# Antibody variants against the Rho RNA-binding domain

The target was the RNA-binding domain of *Streptobacillus moniliformis* transcription termination factor Rho: LIYSYGELDIINETYGFLRNTPQNIDVYVSNSQIKKFGLRQGDVIVGEVRKPLNDEKNFGLLKLIYVNGEK

The starting antibody Fv, numbered sequentially along its heavy (H:) and light (L:) chains, was: VH: QVQLQQSGPRLVRPSQTLSLTCAISGDSVSTLKVEWNWIRQSPSRGLEWLGYTLLRSFWDNDYAVSVKSRITVNPDTSRNQFTLQLNSVTPEDTALYYCARNGDAGSLAYWGQGTLVTVSS VL: QSALTQPASVSGSPGQSITISCTGTSSDMGDDNVVSWYQQHPDKAPKVLLYYDSKRASGVSSRFSGSKSGNTASLTISGLQAEDQADYHCSSFVHPGRIVFGGGTKLTVL

Co-folded model of the target and the binder:
């Protein structure tokens, strides 16, 4: 169980990355997560993450815990 | 207004490196958060995305698993272009190669004219 | 083999409607993925018709419409015209910013 946090940088209107994370590896944030939670550019996200799978470069966001300090 | 003009050799020998260039007009390769892609097309595999270069907080790249060990996509800011380098080619790399810029929602809205590359001895 | 499955060919008569399917796994075509459709005439580069499952690209006729349900996306062309005879490709935007394509569908207008 791994936790991370960072500032959301949305790419291509569909996905994004949490930047400036404690692991110094960006966290991928999916299209469905952005839509489901109404996430916006610059939101500060805290959540559970997974390590990169197979040929992935980044951690993946599993579960959103806080957005800008609120659940 | 965005136009992509490809150049590069059409015949490459097996085991050599395939190098292609995509020149950009009407936009900058350094435009933030724009994906600059290479795609190829063959009768046996259809359209196949190969990889991209993207400027965000840093120059970021990603590549298709099938070519990841042999491919490099690089921006060239001084010439406003980006390149494909595919190492150790075999005849299975014979294809029509396209460069493309993303549009909305990951679509490929702007395409180069295509370069047919044959890999044979 | 292509990551997304399309019928190899479809045909229709002028004025009719046709639908082309595009199916993949949940990892390639699930809730996290957005679909685009491309039209390709002989000897031409693909041209985007639809993006984000159902949105039309600039200048694309309203005769082209799209939908996605479960792991299947559909392109519908209504009021079929001779100029619609072409190859049609679906794509899915997958993690992390990678793209996979269908095998393509040849549309013949009879």
């Amino acid at each position: 169980l791994i936790y991370s946090y960072g500032e959301l940088d949305i790419i291509n209107e569909t996905y994004g990355f949490l930047r400036n994370t404690p692991q110094n590896i960006d966290v991928y944030v999916s299209n469905s997560q952005i839509k489901k939670f109404g996430l916006r550019q610059g939101d500060v996200i805290v959540g559970e993450v997974r390590k990169p799978l197979n040929d992935e470069k980044n951690f993946g966001l599993l579960k959103l815990i806080y957005v800008n300090g609120e659940k | 207004q965005v136009q992509l003009q490809q150049s590069g050799p059409r015949l490459v020998r097996p085991s050599q490196t395939l190098s292609l260039t995509c020149a950009i007009s009407g936009d900058s390769v350094s435009t933030l958060k724009v994906e600059w892609n290479w795609i190829r097309q063959s009768p046996s595999r259809g359209l196949e995305w190969l990889g991209y270069t993207l400027l965000r907080s840093f120059w970021d790249n990603d590549y298709a698993v099938s070519v990841k060990s042999r491919i490099t996509v690089n921006p060239d800011t001084s010439r406003n272009q980006f390149t494909l380098q595919l190492n150790s080619v075999t005849p299975e790399d014979t294809a029509l190669y396209y460069c493309a810029r993303n549009g909305d929602a990951g679509s490929l809205a702007y395409w180069g004219q295509g370069t047919l590359v044959t890999v044979s001895s | 083999q292509s990551a997304l499955t399309q019928p190899a060919s479809v045909s229709g008569s002028p004025g009719q409607s046709i639908t082309i399917s595009c199916t993949g796994t949940s990892s390639d075509m699930g809730d996290d993925n957005v679909v685009s459709w491309y039209q390709q005439h002989p000897d031409k580069a693909p041209k985007v018709l639809l993006y984000y499952d159902s949105k039309r690209a600039s200048g694309v006729s309203s005769r082209f419409s799209g939908s996605k349900s479960g792991n299947t996306a559909s392109l519908t062309i209504s009021g079929l015209q001779a100029e619609d005879q072409a190859d049609y490709h679906c794509s899915s935007f997958v993690h992390p910013g990678r793209i996979v394509f269908g095998g393509g569908t040849k549309l013949t207008v009879l």

All structures and outcomes described here were predicted by computation, and none was measured.

## 1. H:p.Asp104Lys/L:p.Pro96Gly

H:Asp104 in CDR-H3 lay near the like-charged target Glu13, and L:Pro96 in CDR-L3 rested against target Tyr28. Predicted binding improved over the starting design, and this variant became the incumbent.

H:Lys104 made no lasting contact, while L:Gly96 only grazed target Phe17, Tyr28 and Asn58. Nearby, hydrogen bonds formed from the L:Val94 backbone to target Tyr28 and from L:His95 to target Arg50. Relief of charge repulsion or a more flexible loop could explain the gain.

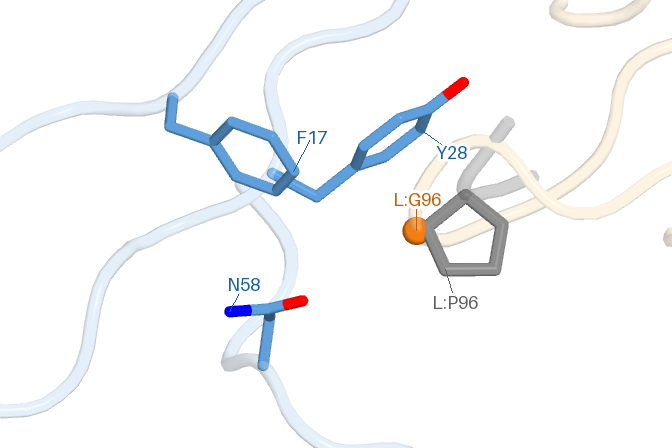
L:p.Pro96Gly, with the old residue gray, the new one orange, and target Phe17, Tyr28 and Asn58 blue. In every panel, a dashed line is a polar contact in that particular model; the discussion ignores those that don't recur across predictions.

## 2. H:p.Asn102Asp/L:p.Phe93Ile/L:p.His95Tyr

H:Asn102 in CDR-H3 touched and hydrogen-bonded to target Asn12. In CDR-L3, L:Phe93 lay against target Tyr15, while L:His95 contacted target Tyr28 and Glu56 and hydrogen-bonded to Arg50 and the Asn58 backbone. The predicted outcome was a slightly tighter binder, so all three edits were carried forward.

H:Asp102 kept the hydrogen bond and L:Ile93 the packing. L:Tyr95 bonded to the target backbone at Asn58, Phe59 and Gly60 but merely leaned on Arg50. The small net gain could not be assigned to one edit.

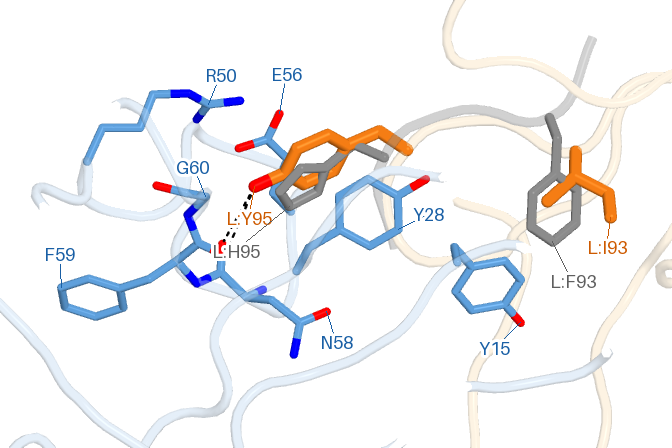
L:p.Phe93Ile/L:p.His95Tyr with target Tyr15, Tyr28, Arg50 and Asn58 to Gly60.

## 3. L:p.Tyr95His

L:Tyr95 had packed against target Tyr28, Arg50, Glu56 and Gly60, besides bonding to the target backbone. According to the prediction, this reversion probably bound better, and it became the incumbent.

L:His95 lost the bonds to target Phe59 and Gly60 but recovered the one to Arg50. Its smaller ring, with a nitrogen able to accept a hydrogen bond from arginine, apparently suited this site better than tyrosine's wider reach.

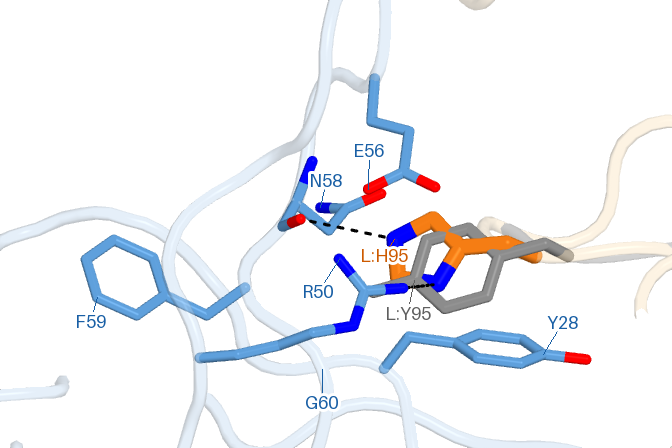
L:p.Tyr95His with target Tyr28, Arg50, Glu56 and Asn58 to Gly60.

## 4. H:p.Asp102Met/H:p.Gly103Leu

In CDR-H3, H:Asp102 hydrogen-bonded to target Asn12, which H:Gly103 only brushed. Predicted binding was essentially unchanged, and the incumbent stayed.

H:Met102 packed against target Asn12, while H:Leu103 added little contact despite its bulk. H:Glu35 gained a hydrogen bond to that asparagine, but H:Asp60 lost its salt bridge to target Lys57. Gains and losses may have cancelled.

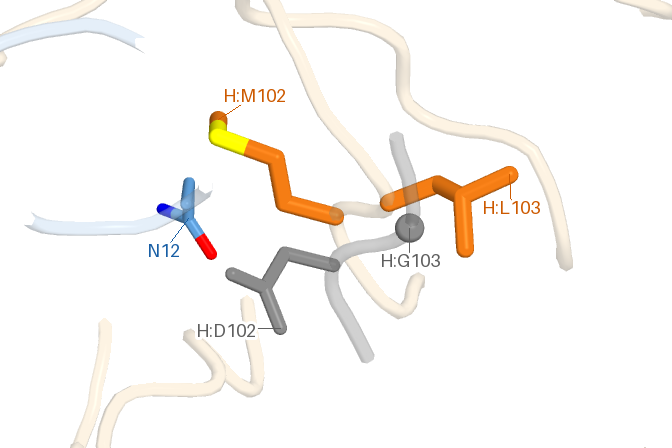
H:p.Asp102Met/H:p.Gly103Leu beside target Asn12.

## 5. H:p.Glu35Met/H:p.Arg56Met/L:p.Tyr52Asp

H:Glu35 in CDR-H1 hydrogen-bonded to target Tyr15. H:Arg56 in CDR-H2 formed a salt bridge with target Asp26 while lying against Arg19. L:Tyr52 in CDR-L2 contacted target Thr14 and hydrogen-bonded to Asn31. Modelled binding was impaired, and the edits were dropped.

H:Met35 scarcely reached the target, and H:Met56 retained only the packing against target Arg19. L:Asp52 gained a salt bridge to target Lys35, which seemingly did not repay the lost polar and aromatic contacts.

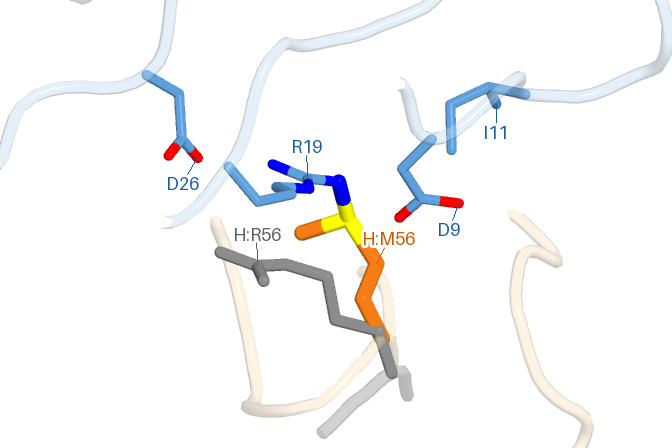
H:p.Arg56Met with target Asp9, Ile11, Arg19 and Asp26.

## 6. H:p.Ala105Asn/L:p.Val34Ala

H:Ala105 in CDR-H3 grazed target Asn12 and Thr14, and L:Val34 in CDR-L1 sat against target Thr14 and Asn31. The computed outcome was a binder on par with the incumbent, which was retained.

H:Asn105 formed a backbone-to-backbone hydrogen bond with target Asn12. L:Ala34 hardly reached target Asn31, and L:Tyr52 lost its bond to that residue. A gain on the heavy chain may have offset losses on the light.

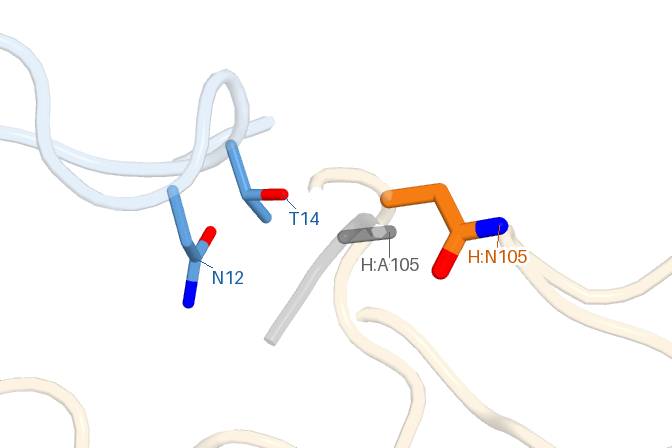
H:p.Ala105Asn beside target Asn12 and Thr14.

## 7. L:p.Ile93Phe

L:Ile93 rested against target Tyr15. With phenylalanine restored, the variant was predicted to bind far worse, so isoleucine stayed.

L:Phe93 still met target Tyr15, so the local contacts did not explain the drop. Elsewhere, H:Lys33 lost a hydrogen bond to the target Ile10 backbone and H:Arg56 changed partners, suggesting that the larger ring shifted how the Fv sat. This single edit also pointed to L:Ile93 as a likely source of the gain in variant 2.

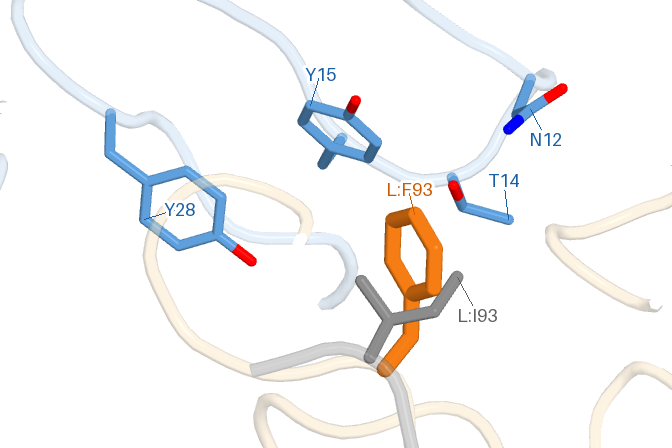
L:p.Ile93Phe with target Asn12, Thr14, Tyr15 and Tyr28.

## 8. H:p.Glu35Thr/H:p.Ala105Asn

H:Glu35 hydrogen-bonded to target Tyr15, whereas H:Ala105 only skimmed target Asn12 and Thr14. Predicted binding was slightly improved, and both edits entered the incumbent.

H:Thr35 gave up the hydrogen bond and made only faint contacts. The backbones of H:Asn105 and H:Lys33 both bonded to that of target Asn12, H:Leu54 met target Ile11, and H:Arg56 gained a salt bridge to target Asp9. A shorter, neutral residue at H:35 perhaps let this target segment settle closer, although neither edit was tested alone.

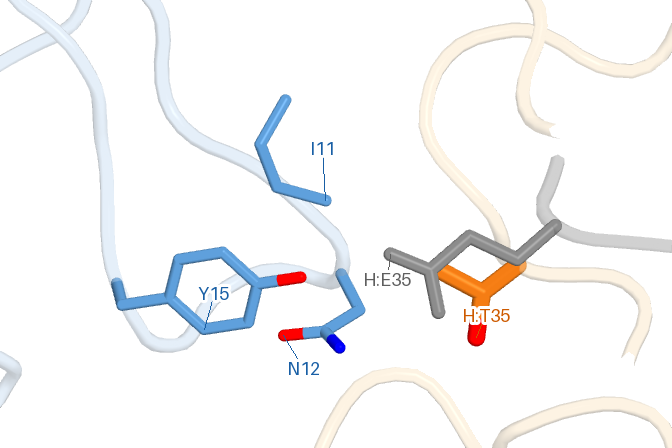
H:p.Glu35Thr with target Ile11, Asn12 and Tyr15.

## 9. H:p.Lys33Asn/L:p.Val94Trp/L:p.His95Thr

H:Lys33 in CDR-H1 formed a salt bridge with target Asp9 and hydrogen-bonded to Gln41 and the Asn12 backbone. L:Val94 brushed target Tyr28, and L:His95 engaged target Tyr28, Arg50, Glu56 and Asn58. The predicted outcome was a far looser binder, and the incumbent stood.

The complex could not be modelled reliably, leaving the new contacts unknown. Loss of the lysine's charge, loss of the histidine ring and crowding by tryptophan were all plausible causes.

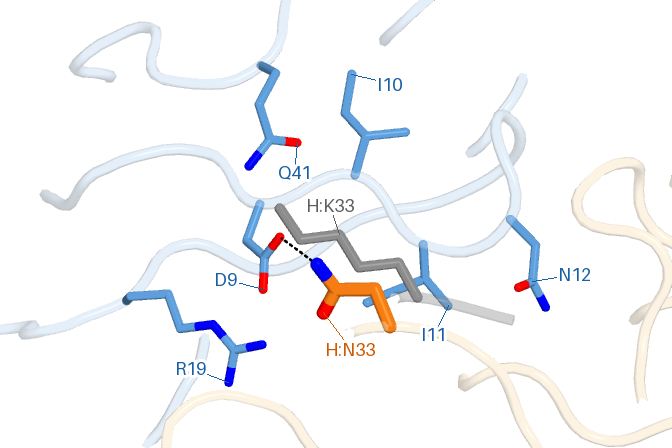
H:p.Lys33Asn with target Asp9 to Asn12, Arg19 and Gln41.

## 10. H:p.Lys104Ser/L:p.His95Tyr

H:Lys104 by now lay against target Glu13, and L:His95 held its hydrogen bond to target Arg50. By prediction, the variant probably bound worse, and it was set aside.

H:Ser104 still touched target Glu13, while L:Tyr95 again traded the bond to target Arg50 for backbone bonds. Given variant 3, tyrosine alone could have accounted for the decline.

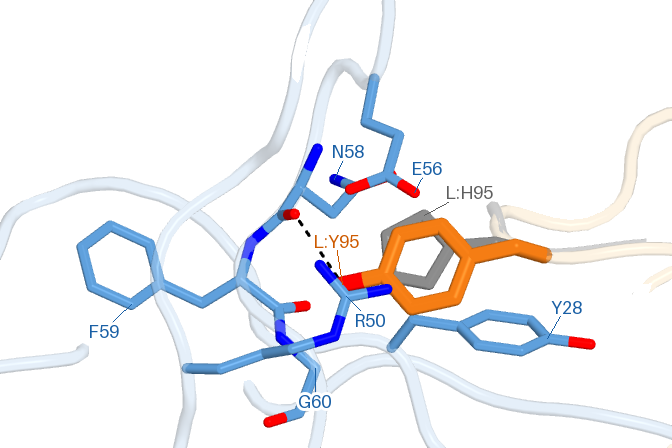
L:p.His95Tyr with target Tyr28, Arg50, Glu56 and Asn58 to Gly60.

## 11. H:p.Thr35Ser/L:p.Val34Ala

H:Thr35 lightly touched target Ile11, Asn12 and Tyr15, and L:Val34 contacted target Asn31. Computed binding was about the same, so neither edit was kept.

H:Ser35 grazed only target Asn12, L:Ala34 preserved the contact with target Asn31, and H:Lys104 gained a salt bridge to target Glu13. The trimmed methyl groups seemed to contribute little.

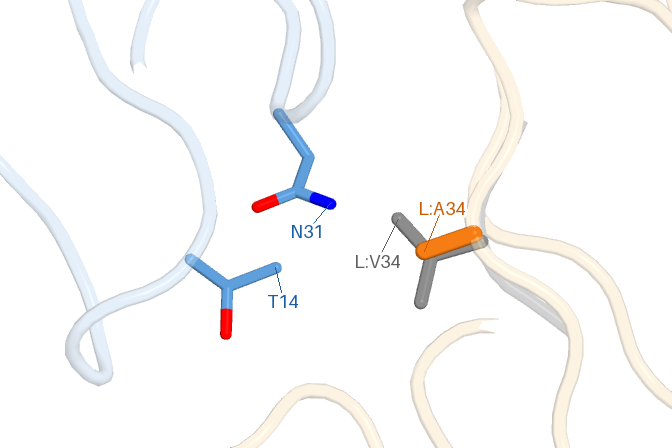
L:p.Val34Ala beside target Thr14 and Asn31.

## 12. L:p.Tyr52Leu/L:p.His95Met/L:p.Gly97Asp

L:Tyr52 hydrogen-bonded to target Thr14 and the Glu13 backbone, and L:His95 to target Arg50 and the Asn58 backbone. L:Gly97 in CDR-L3 skimmed target Tyr15 and Tyr28. The variant was expected to bind far worse, and the incumbent remained.

No dependable binding geometry emerged. Leucine and methionine side chains could not have reproduced those hydrogen bonds, and aspartate may have pushed a charge against aromatic rings, but these effects could not be separated.

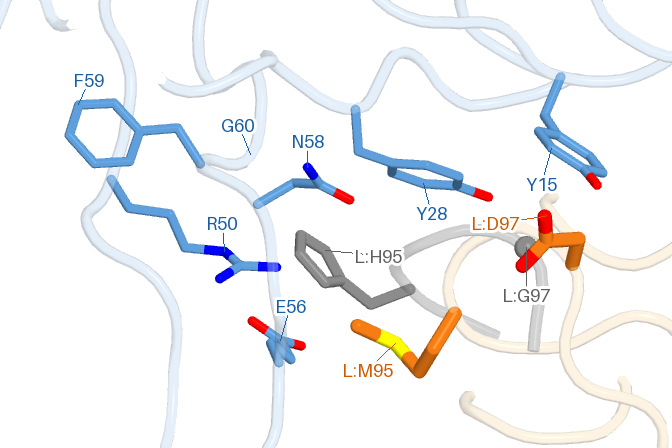
L:p.His95Met/L:p.Gly97Asp with target Tyr15, Tyr28, Arg50 and Asn58.

## 13. H:p.Lys104Ser/L:p.Gly97Pro

H:Lys104 leaned on target Glu13, and L:Gly97 lay just within reach of target Tyr15 and Tyr28. Predicted binding was slightly impaired, and the edits were discarded.

L:Pro97 packed against target Tyr15, Phe17 and Tyr28, while H:Ser104 only brushed target Asn12 and Glu13. Losing the positive charge or stiffening CDR-L3 may have outweighed the added packing.

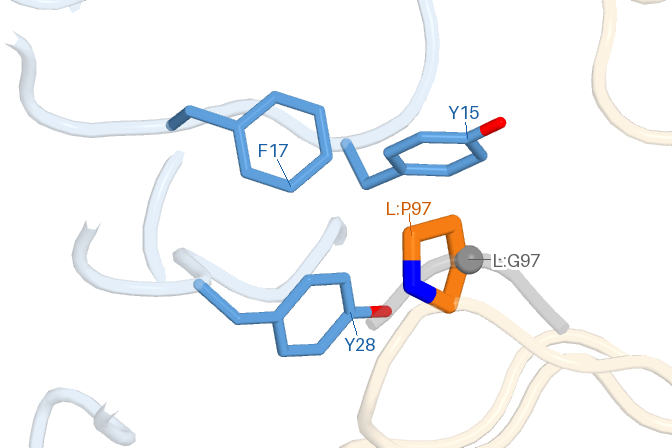
L:p.Gly97Pro with target Tyr15, Phe17 and Tyr28.

## 14. H:p.Lys104Ser/L:p.Met29Leu/L:p.His95Arg

H:Lys104 contacted target Glu13, L:Met29 in CDR-L1 had no stable target partner, and L:His95 bonded to target Arg50 and Asn58. The modelled outcome was a looser binder than the incumbent, which was kept.

H:Ser104 maintained the contact, and L:Leu29 gained none. L:Arg95 packed against target Tyr28 and Gly60 but lost the histidine's hydrogen bonds and brought a positive charge near target Arg50. Repulsion plausibly contributed, although it was not isolated.

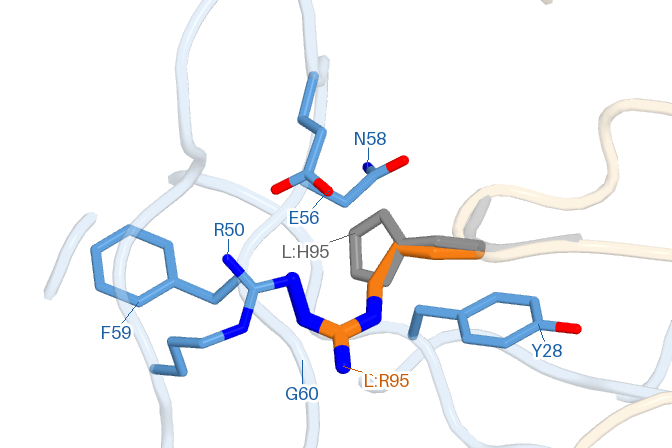
L:p.His95Arg with target Tyr28, Arg50, Asn58 and Gly60.

## The resulting design and the target's preferences

Variant 8 was the best overall, with a confidently modelled interface and far better predicted binding than the start. It carried H:p.Glu35Thr/H:p.Asn102Asp/H:p.Asp104Lys/H:p.Ala105Asn and L:p.Phe93Ile/L:p.Pro96Gly.

Its sequence was: VH: QVQLQQSGPRLVRPSQTLSLTCAISGDSVSTLKVTWNWIRQSPSRGLEWLGYTLLRSFWDNDYAVSVKSRITVNPDTSRNQFTLQLNSVTPEDTALYYCARDGKNGSLAYWGQGTLVTVSS VL: QSALTQPASVSGSPGQSITISCTGTSSDMGDDNVVSWYQQHPDKAPKVLLYYDSKRASGVSSRFSGSKSGNTASLTISGLQAEDQADYHCSSIVHGGRIVFGGGTKLTVL

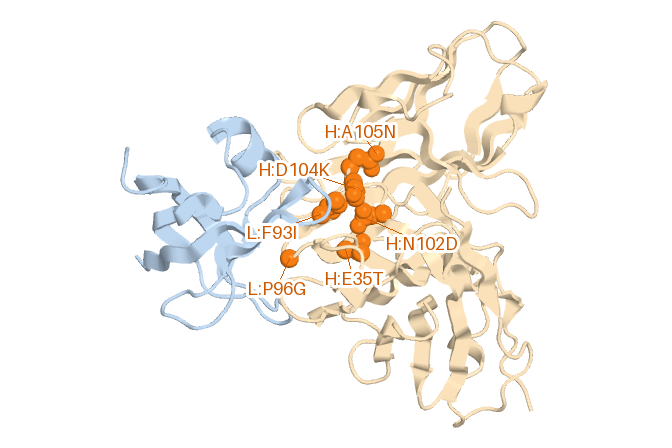
The final complex, with the target pale blue, the binder pale orange and side chains differing from the start as orange spheres.

The predictions most clearly favored two CDR-L3 residues, each tested alone: isoleucine over phenylalanine at L:93, against target Tyr15, and histidine over tyrosine at L:95, beside target Tyr28 and Arg50.

With less certainty, because the edits came in groups, they favored positive side chains at H:33, H:56 and H:104, facing target Asp9, Asp26 and Glu13, and a hydrogen-bonding aromatic at L:52, beside target Thr14. The best design also had glycines at L:96 and L:97, a small polar residue at H:35, and backbone pairing between H:105 and target Asn12. H:102, H:103 and L:34 appeared tolerant of the substitutions tried.

The predictions argued against larger rings at L:93 and L:95 and, more tentatively, against like charges at H:104 beside target Glu13 or at L:95 beside target Arg50. Extra contacts alone did not reliably improve predicted binding.